# Reading a minibinder's interface with a CheW-like domain

The target, a CheW-like domain-containing protein from Chloroflexus: MMSHTFVTFRAGNQIFALALSVVQQVVRLPAITPVAGAPPAIAGLLDFHGRLIPVLIGHYLLEQPVNIHLNSMVMILGVDVDQPQLGLLVDEVFGVYQAQPADLIPLALGSHVLAASLRTHDGIIPVLDPESLAMYAQAVAAPARVA

The starting minibinder, 67 residues long: SSLEDLIDQAAIIIFKQLVEEKGLDVDYSSYDELEKVYEEALKDLAKQGLKSNLTPDEFFEKFKEQQ

A model of the two together, with the target as the first chain:
Amino acid sequence: MMSHTFVTFRAGNQIFALALSVVQQVVRLPAITPVAGAPPAIAGLLDFHGRLIPVLIGHYLLEQPVNIHLNSMVMILGVDVDQPQLGLLVDEVFGVYQAQPADLIPLALGSHVLAASLRTHDGIIPVLDPESLAMYAQAVAAPARVA
Amino acid sequence: SSLEDLIDQAAIIIFKQLVEEKGLDVDYSSYDELEKVYEEALKDLAKQGLKSNLTPDEFFEKFKEQQ
């Protein structure tokens, strides 16, 4: 499925985009349970409808200074609506951007978590790959499972 | 919810794009004609796995508020 409806959001000084279809919920900074030994990029675990999912701090995606505040938001992400995969903690969720096919430039040699560049009237916004985000969040959290 | 608001906002944006593509004028088009365009916007969202729950009346009220 090729997406053309995106949500835009900010973490640090960087604006990102994600396909709106992978966003299952947007919540103001929820209760997050810290995990001992977790890397700095993982804020902890979030109980989402009885399922524990890792919360990735969005600032680490492009090494932005971390600043978690009362108005921070968490987007619950998953390509399968029945299986949320991660929470993405961000500073601000802006709104919807509707892309034309010509405005999306897929990354052939993308970074670990980027799928494309989105050209807008105000500049170029990196588009995150939700599958790569989920893999990154789980890989970052997995080394702590061995006591 | 914030997600429902985002999806409704997407519906408004797609509706505006469809109106422009069809050469329609929101101020002079009939309600029936605009309702068909709204239904087309909903089908576009549905193909992406997104669902807006606004009735046509609720949509047009929200659309007018945001203009």
């Amino acid at each position: 499925m090729m997406s053309h409806t995106f949500v835009t959001f900010r973490a640090g000084n960087q604006i990102f985009a994600l396909a709106l279809s992978v966003v299952q919920q947007v919540v103001r900074l929820p209760a997050i349970t810290p995990v001992a030994g977790a890397p700095p990029a993982i804020a902890g675990l979030l109980d989402f409808h009885g399922r524990l999912i890792p919360v990735l701090i969005g600032h680490y995606l492009l090494e932005q200074p971390v600043n978690i505040h009362l108005n921070s938001m968490v987007m619950i992400l998953g390509v399968d609506v029945d299986q949320p995969q991660l929470g993405l903690l961000v500073d601000e969720v802006f709104g919807v951007y509707q892309a034309q096919p010509a405005d999306l430039i897929p990354l052939a040699l993308g970074s670990h978590v980027l799928a494309a560049s989105l050209r807008t009237h105000d500049g170029i916004i990196p588009v995150l790959d939700p599958e790569s985000l989920a893999m990154y969040a789980q890989a970052v959290a997995a080394p702590a499972r061995v006591a | 919810s914030s997600l429902e608001d985002l999806i409704d906002q997407a519906a408004i944006i797609i509706f505006k794009q469809l109106v422009e593509e069809k050469g329609l004028d929101v101020d002079y088009s009939s309600y029936d004609e605009l309702e068909k365009v709204y239904e087309e916007a909903l089908k576009d969202l549905a193909k992406q796995g997104l669902k807006s729950n606004l009735t046509p009346d609720e949509f047009f009220e929200k659309f007018k508020e945001q203009q």

The site combines the target's N-terminal segment around His4 and Thr5, a helical patch at Leu20 and Ser21, and strands bearing Val23 to Val26, Gly95, Val96 and Gln98. The binder's first helix lies along these strands, while its second helix and the following loop face the N-terminal segment and helical patch.

Every structure and binding change here is predicted by computation, not observed in an experiment. Each round is compared with the reference, the best design so far.

## The two binder helices

Q: Binder Ile13 rests against target Val96 and Gln98, while binder Lys47 has no steady partner. Evaluate Ile13Val+Lys47Ser: better binder, worse binder, or equivalent?

A: Better, by prediction, and the pair enters the reference. Val13 only grazes Gln98, Ser47 brushes target His4, and binder Leu50 loses target Thr5. These contacts do not explain the gain, and neither substitution can take sole credit.

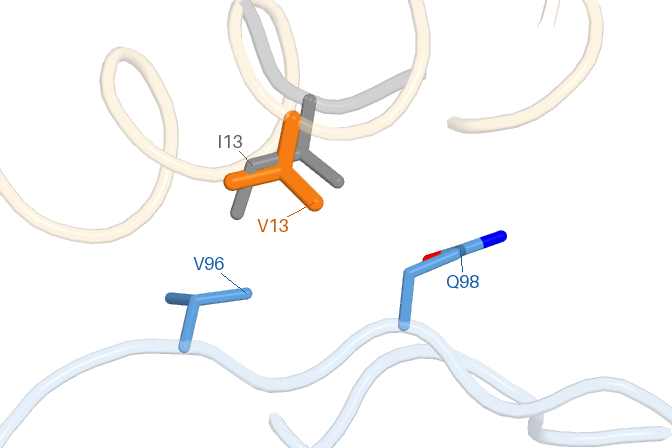
Ile13Val beside target Val96 and Gln98, with the old side chain gray, the new one orange and target residues blue. In every panel, a dashed line is a polar contact in that particular model; only those that persist from model to model count as bonds in the text.

Q: Binder Ala10 sits against target Val96, and binder Asp44 touches and hydrogen-bonds to target His4. What verdict would you give Ala10Leu+Asp44Ile?

A: Very unfavourable; predicted binding falls sharply. The binder cannot be placed with confidence. Crowding at position 10, loss of the polar partner for His4, or both may be responsible.

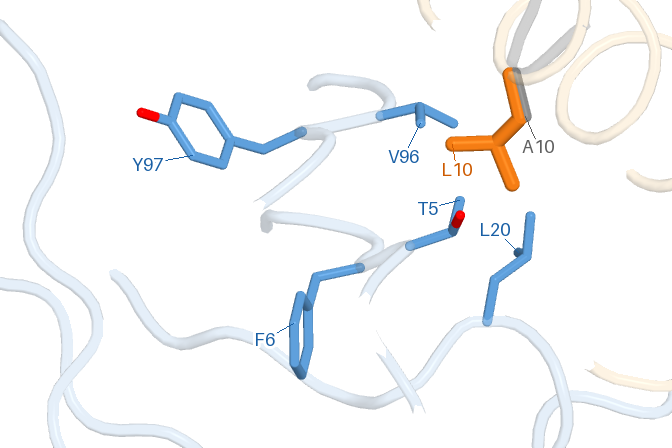
Ala10Leu laid onto the reference pose, near target Thr5, Leu20 and Val96.

Q: Binder Gln48, on the second helix, lies against target His4 and hydrogen-bonds to the backbones and side chains of His4 and Thr5. After Gln48Met, does the binder bind more or less avidly?

A: Far less avidly, the model suggests, and no reliable pose emerges. Methionine has similar reach but no amide, so the hydrogen bonds probably matter.

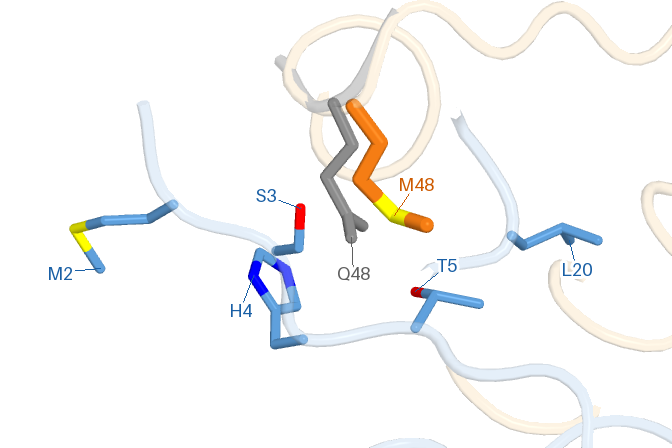
Gln48Met laid onto the reference pose, near target Ser3, His4 and Thr5.

Q: Binder Ile14, on the first helix, leans on target Gln98. Evaluate Ile14Gln: better, worse, or equivalent?

A: About equivalent in predicted binding, so the reference keeps Ile14. Gln14 still meets Gln98, which gains a hydrogen bond from binder Ala10's backbone and firmer contact with binder Val13. Binder Leu50 regains target Thr5. Extra contacts need not bring a benefit.

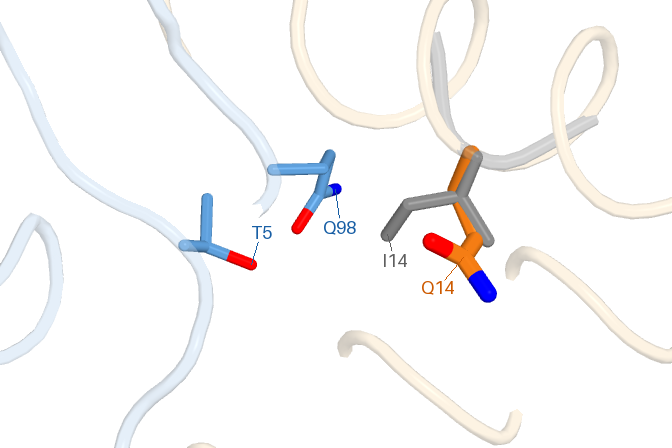
Ile14Gln beside target Thr5 and Gln98.

## Around target His4, Thr5 and Leu20

Q: Binder Ser47 brushes target His4, while binder Gln48 bonds to His4 and Thr5. What is your verdict on Ser47Gln+Gln48Asn?

A: Strongly unfavourable in the model, with no dependable placement. Asparagine keeps the amide but is one carbon shorter and may not reach its partners, though Gln47 could also contribute.

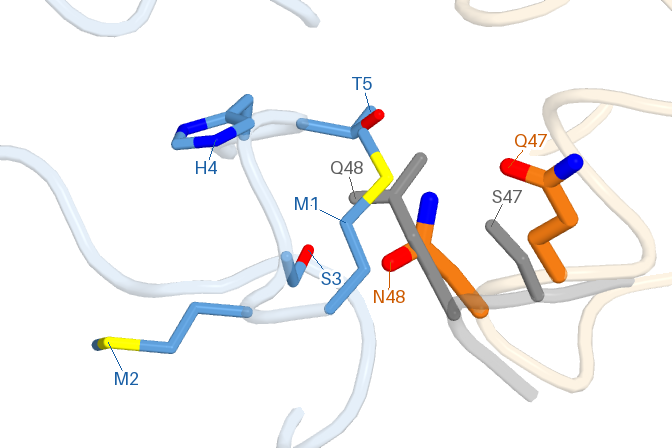
Ser47Gln+Gln48Asn beside target Met1 through Thr5.

Q: Take binder Gln48 again, with its hydrogen bonds to target His4 and Thr5. After Gln48Ile, is binding more or less avid?

A: Much less avid, by prediction, and the pose is uncertain. Isoleucine's branched hydrocarbon side chain cannot form those bonds, which is the likely cost.

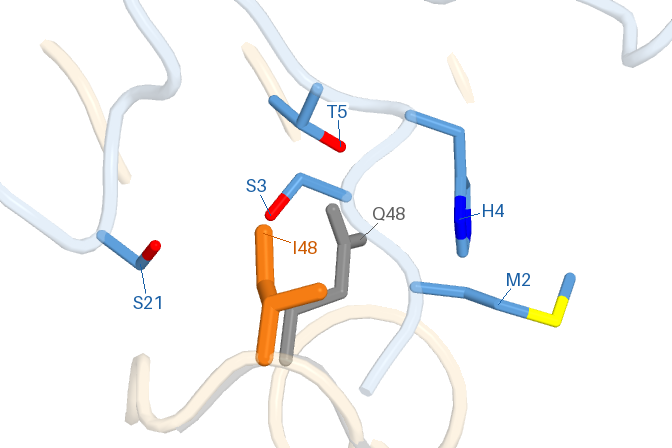
Gln48Ile laid onto the reference pose, near target His4, Thr5 and Ser21.

Q: Binder Leu50, in the loop, covers target Leu20 and Ser21. Evaluate Leu50Ile: better, worse, or equivalent?

A: Far better in computed binding, and Ile50 joins the reference. It touches the same two residues, while binder Leu6 loses contact with Leu20. Branching nearer the backbone may suit the patch or steady the loop, but the contacts alone do not explain so large a gain.

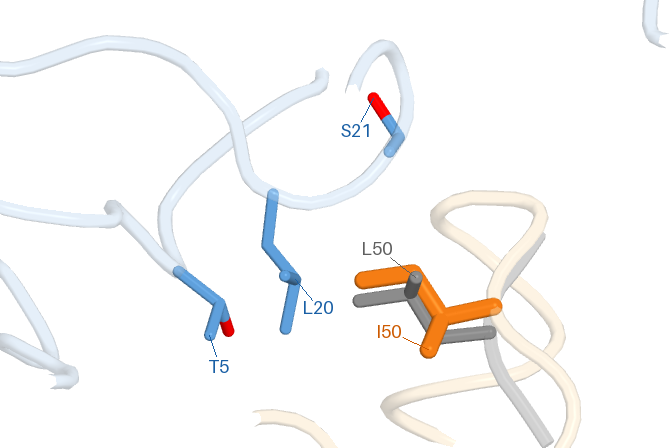
Leu50Ile beside target Thr5, Leu20 and Ser21.

## The Val96 strand and its neighbours

Q: Binder Ala10 meets target Val96, and binder Asp44 bonds to target His4. What verdict would you give Ala10Trp+Asp44Asn?

A: Very unfavourable; modelled binding drops steeply. The binder adopts a different pose, with Trp10 against target Leu62, Leu114, Ser117, Ile124, Ile125 and Pro126, and Asn44 without a steady partner. Tryptophan may be too large for the original seat, although its effect is not isolated.

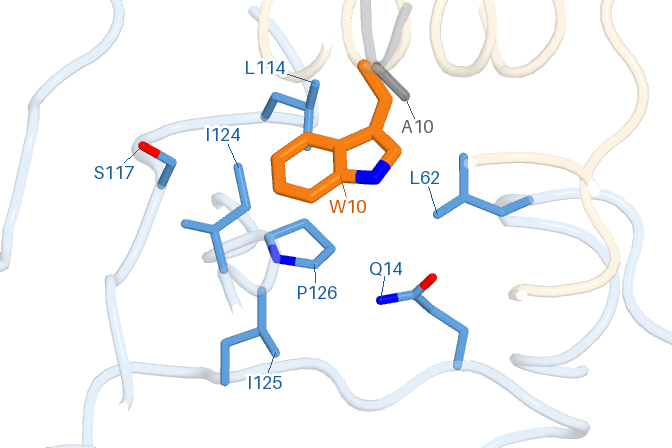
Ala10Trp with the reference binder laid onto the variant's pose, near target Leu62, Leu114 and Ile124 through Pro126.

Q: Binder Leu6 nestles against target Val7, Gly95 and Val96, while binder Gln9 touches Val96 and hydrogen-bonds to its backbone. After Leu6Val+Gln9Glu, is binding more or less avid?

A: Far less avid, the model indicates, with no trustworthy pose. Valine may be too short to fill leucine's hydrophobic space, but this round cannot separate that from the new charge at position 9.

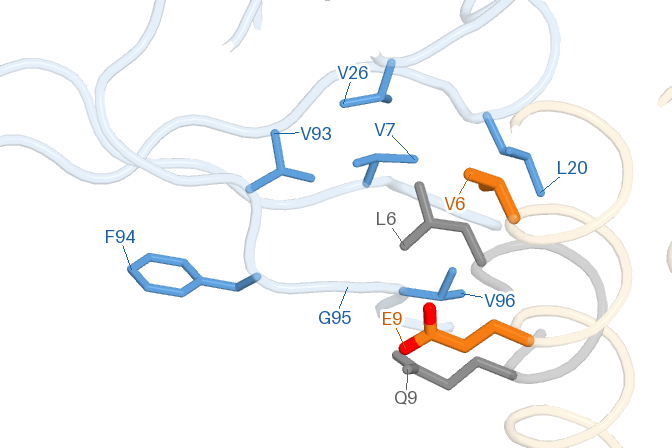
Leu6Val+Gln9Glu near target Val7, Leu20, Gly95 and Val96.

Q: Binder Ile14 lies against target Gln98. Evaluate Ile14His: better, worse, or equivalent?

A: Worse, by prediction. His14 keeps the contact and adds a hydrogen bond to Gln98. Elsewhere, binder Leu6 and Ile50 pick up target Leu20 and Thr5 respectively, and binder Gln48 bonds to target Ser3, while binder Asp44 stops pressing on target His4. The contacts offer no clear explanation for the decline.

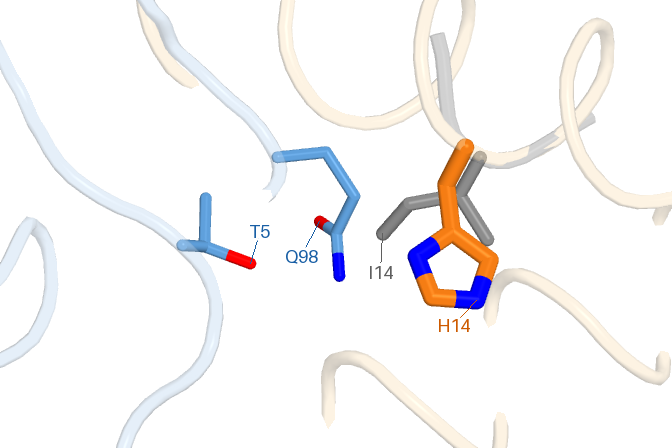
Ile14His beside target Thr5 and Gln98.

Q: Binder Gln9 and Ala10 both touch target Val96, and Gln9 bonds to its backbone. What is your verdict on Gln9Leu+Ala10Leu?

A: Strongly unfavourable; expected binding plunges, and no pose is convincing. Leucine's side chain cannot supply the hydrogen bond at position 9 and may crowd the strand at position 10. Either could account for the loss.

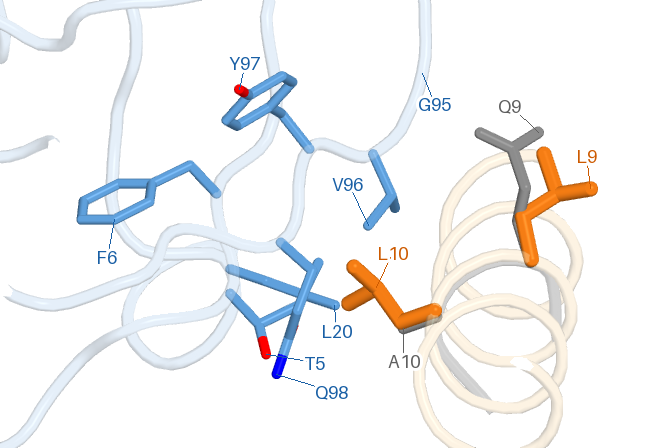
Gln9Leu+Ala10Leu laid onto the reference pose, near target Thr5 and Gly95 through Gln98.

## Across the site, from target Val26 to His4 and Gln98

Q: Binder Ser2, at the start of the first helix, grazes target Val26, and binder Asp44 bonds to target His4. After Ser2Trp+Asp44Asn, is binding more or less avid?

A: Much less avid, as computed. Trp2 spreads over target Val26, Arg28 and Met73, but Asn44 only skims target Ser3 and Gln98, and binder Gln48 loses its hydrogen bonds to His4. The added surface seemingly fails to offset the disturbed polar network, whichever substitution disturbs it.

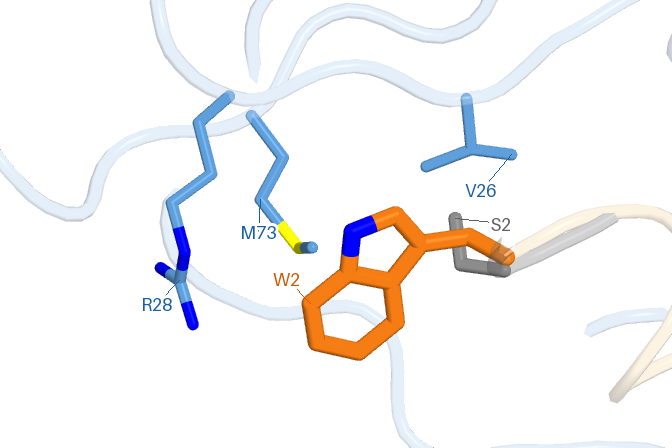
Ser2Trp beside target Val26, Arg28 and Met73.

Q: With Ile50 now in the reference, binder Gln48 still bonds to target His4 and Thr5. Evaluate Gln48Met here: better, worse, or equivalent?

A: Far worse again in the prediction, with no secure placement. The loop substitution apparently cannot make up for the missing amide.

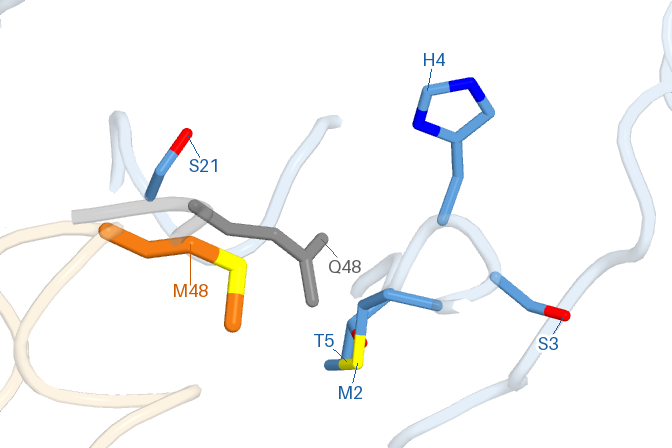
Gln48Met near target His4, Thr5 and Ser21.

Q: Binder Ala10 contacts target Val96, and binder Ile50 covers target Leu20 and Ser21. What verdict would you give Ala10Phe+Ile50Met?

A: Very unfavourable; predicted binding goes far down, and the pose is unresolved. Bulk at position 10 is again a suspect, though flexible methionine may also fit the patch less well.

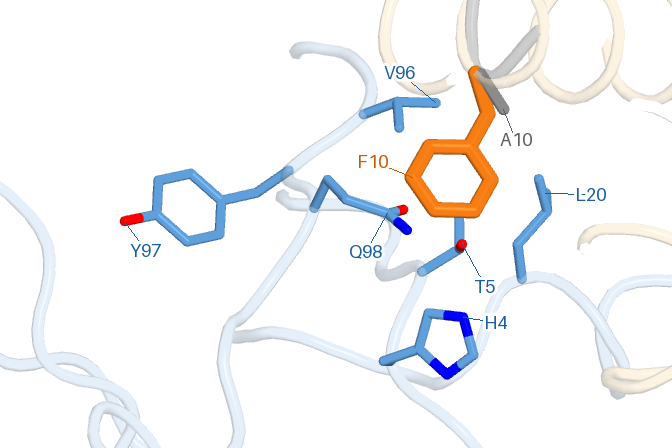
Ala10Phe laid onto the reference pose, near target Thr5, Val96 and Tyr97.

Q: Binder Leu6 contacts target Val7, Gly95 and Val96, while binder Gln48 bonds to target His4 and Thr5. After Leu6Pro+Gln48Asn, is binding more or less avid?

A: Far less avid in the model, which cannot settle on a pose. Proline tends to break helices, and asparagine shortens the amide's reach, so both may do harm.

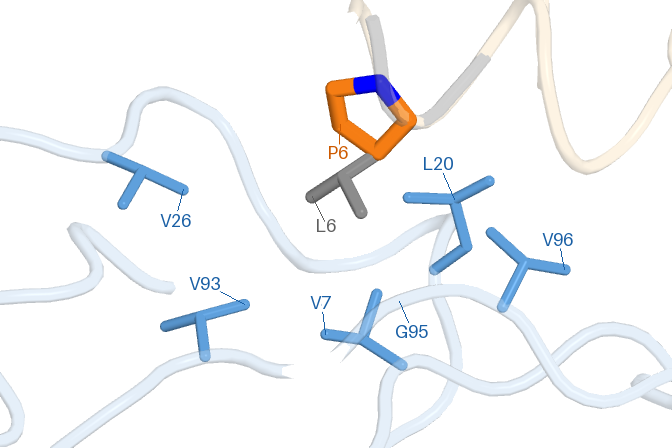
Leu6Pro laid onto the reference pose, near target Val7, Gly95 and Val96.

Q: Binder Gln9 touches target Val96 and bonds to its backbone, while binder Val13 rests on target Gln98. Evaluate Gln9Glu+Val13Ile: better, worse, or equivalent?

A: Better, by prediction, and both enter the reference. Glu9 keeps glutamine's contacts, and Ile13 reaches Val96 as well as Gln98. Binder Leu6 regains target Leu20, while binder Asp44 no longer presses on target His4. Fuller coverage of Val96 may help, but neither substitution is tested alone. Glutamate's acceptance here points to Leu6Val as the likelier problem in their earlier pairing.

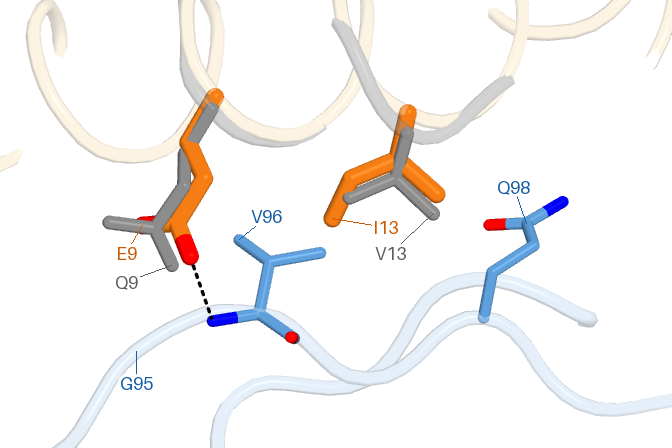
Gln9Glu+Val13Ile beside target Gly95, Val96 and Gln98.

## The whole interface

The best design overall carries Gln9Glu+Lys47Ser+Leu50Ile, with position 13 back at isoleucine. Its predicted binding is far better than that of the starting design, and its interface is modelled with confidence.

Its sequence: SSLEDLIDEAAIIIFKQLVEEKGLDVDYSSYDELEKVYEEALKDLASQGIKSNLTPDEFFEKFKEQQ

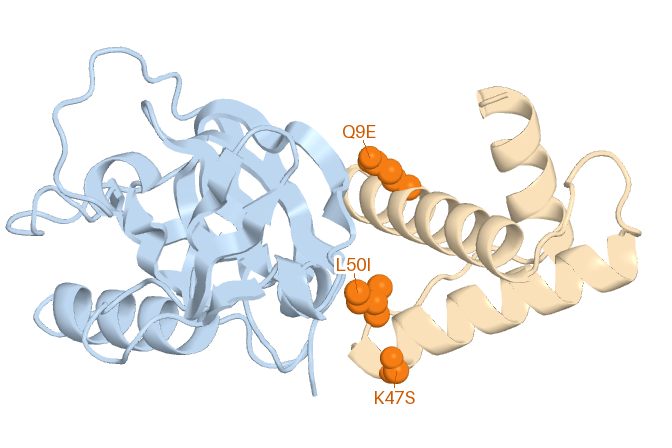
The final complex, with the target pale blue, the binder pale orange and side chains that differ from the start as orange spheres.

Along the binder's first helix, the predictions favour a largely aliphatic face: Leu3 on target Val23 to Gln25, Leu6 among target Val7, Leu20, Gly95 and Val96, and Ala10 and Ile13 on Val96. Binder position 9 suits glutamate or glutamine, either of which bonds to the Val96 backbone. Position 14 accepts isoleucine or glutamine against target Gln98, but fares worse with histidine.

Beyond that helix, they favour binder Gln48, whose amide reaches target His4 and Thr5, and isoleucine over leucine at binder position 50, against target Leu20 and Ser21. These two preferences have the strongest support, because single substitutions produce large effects.

Above all, the predictions argue against replacing Gln48. They also discourage enlarging Ala10, putting valine or proline at position 6, and replacing Asp44, although those warnings rest on paired substitutions and Asp44 makes no steady contact in the final model.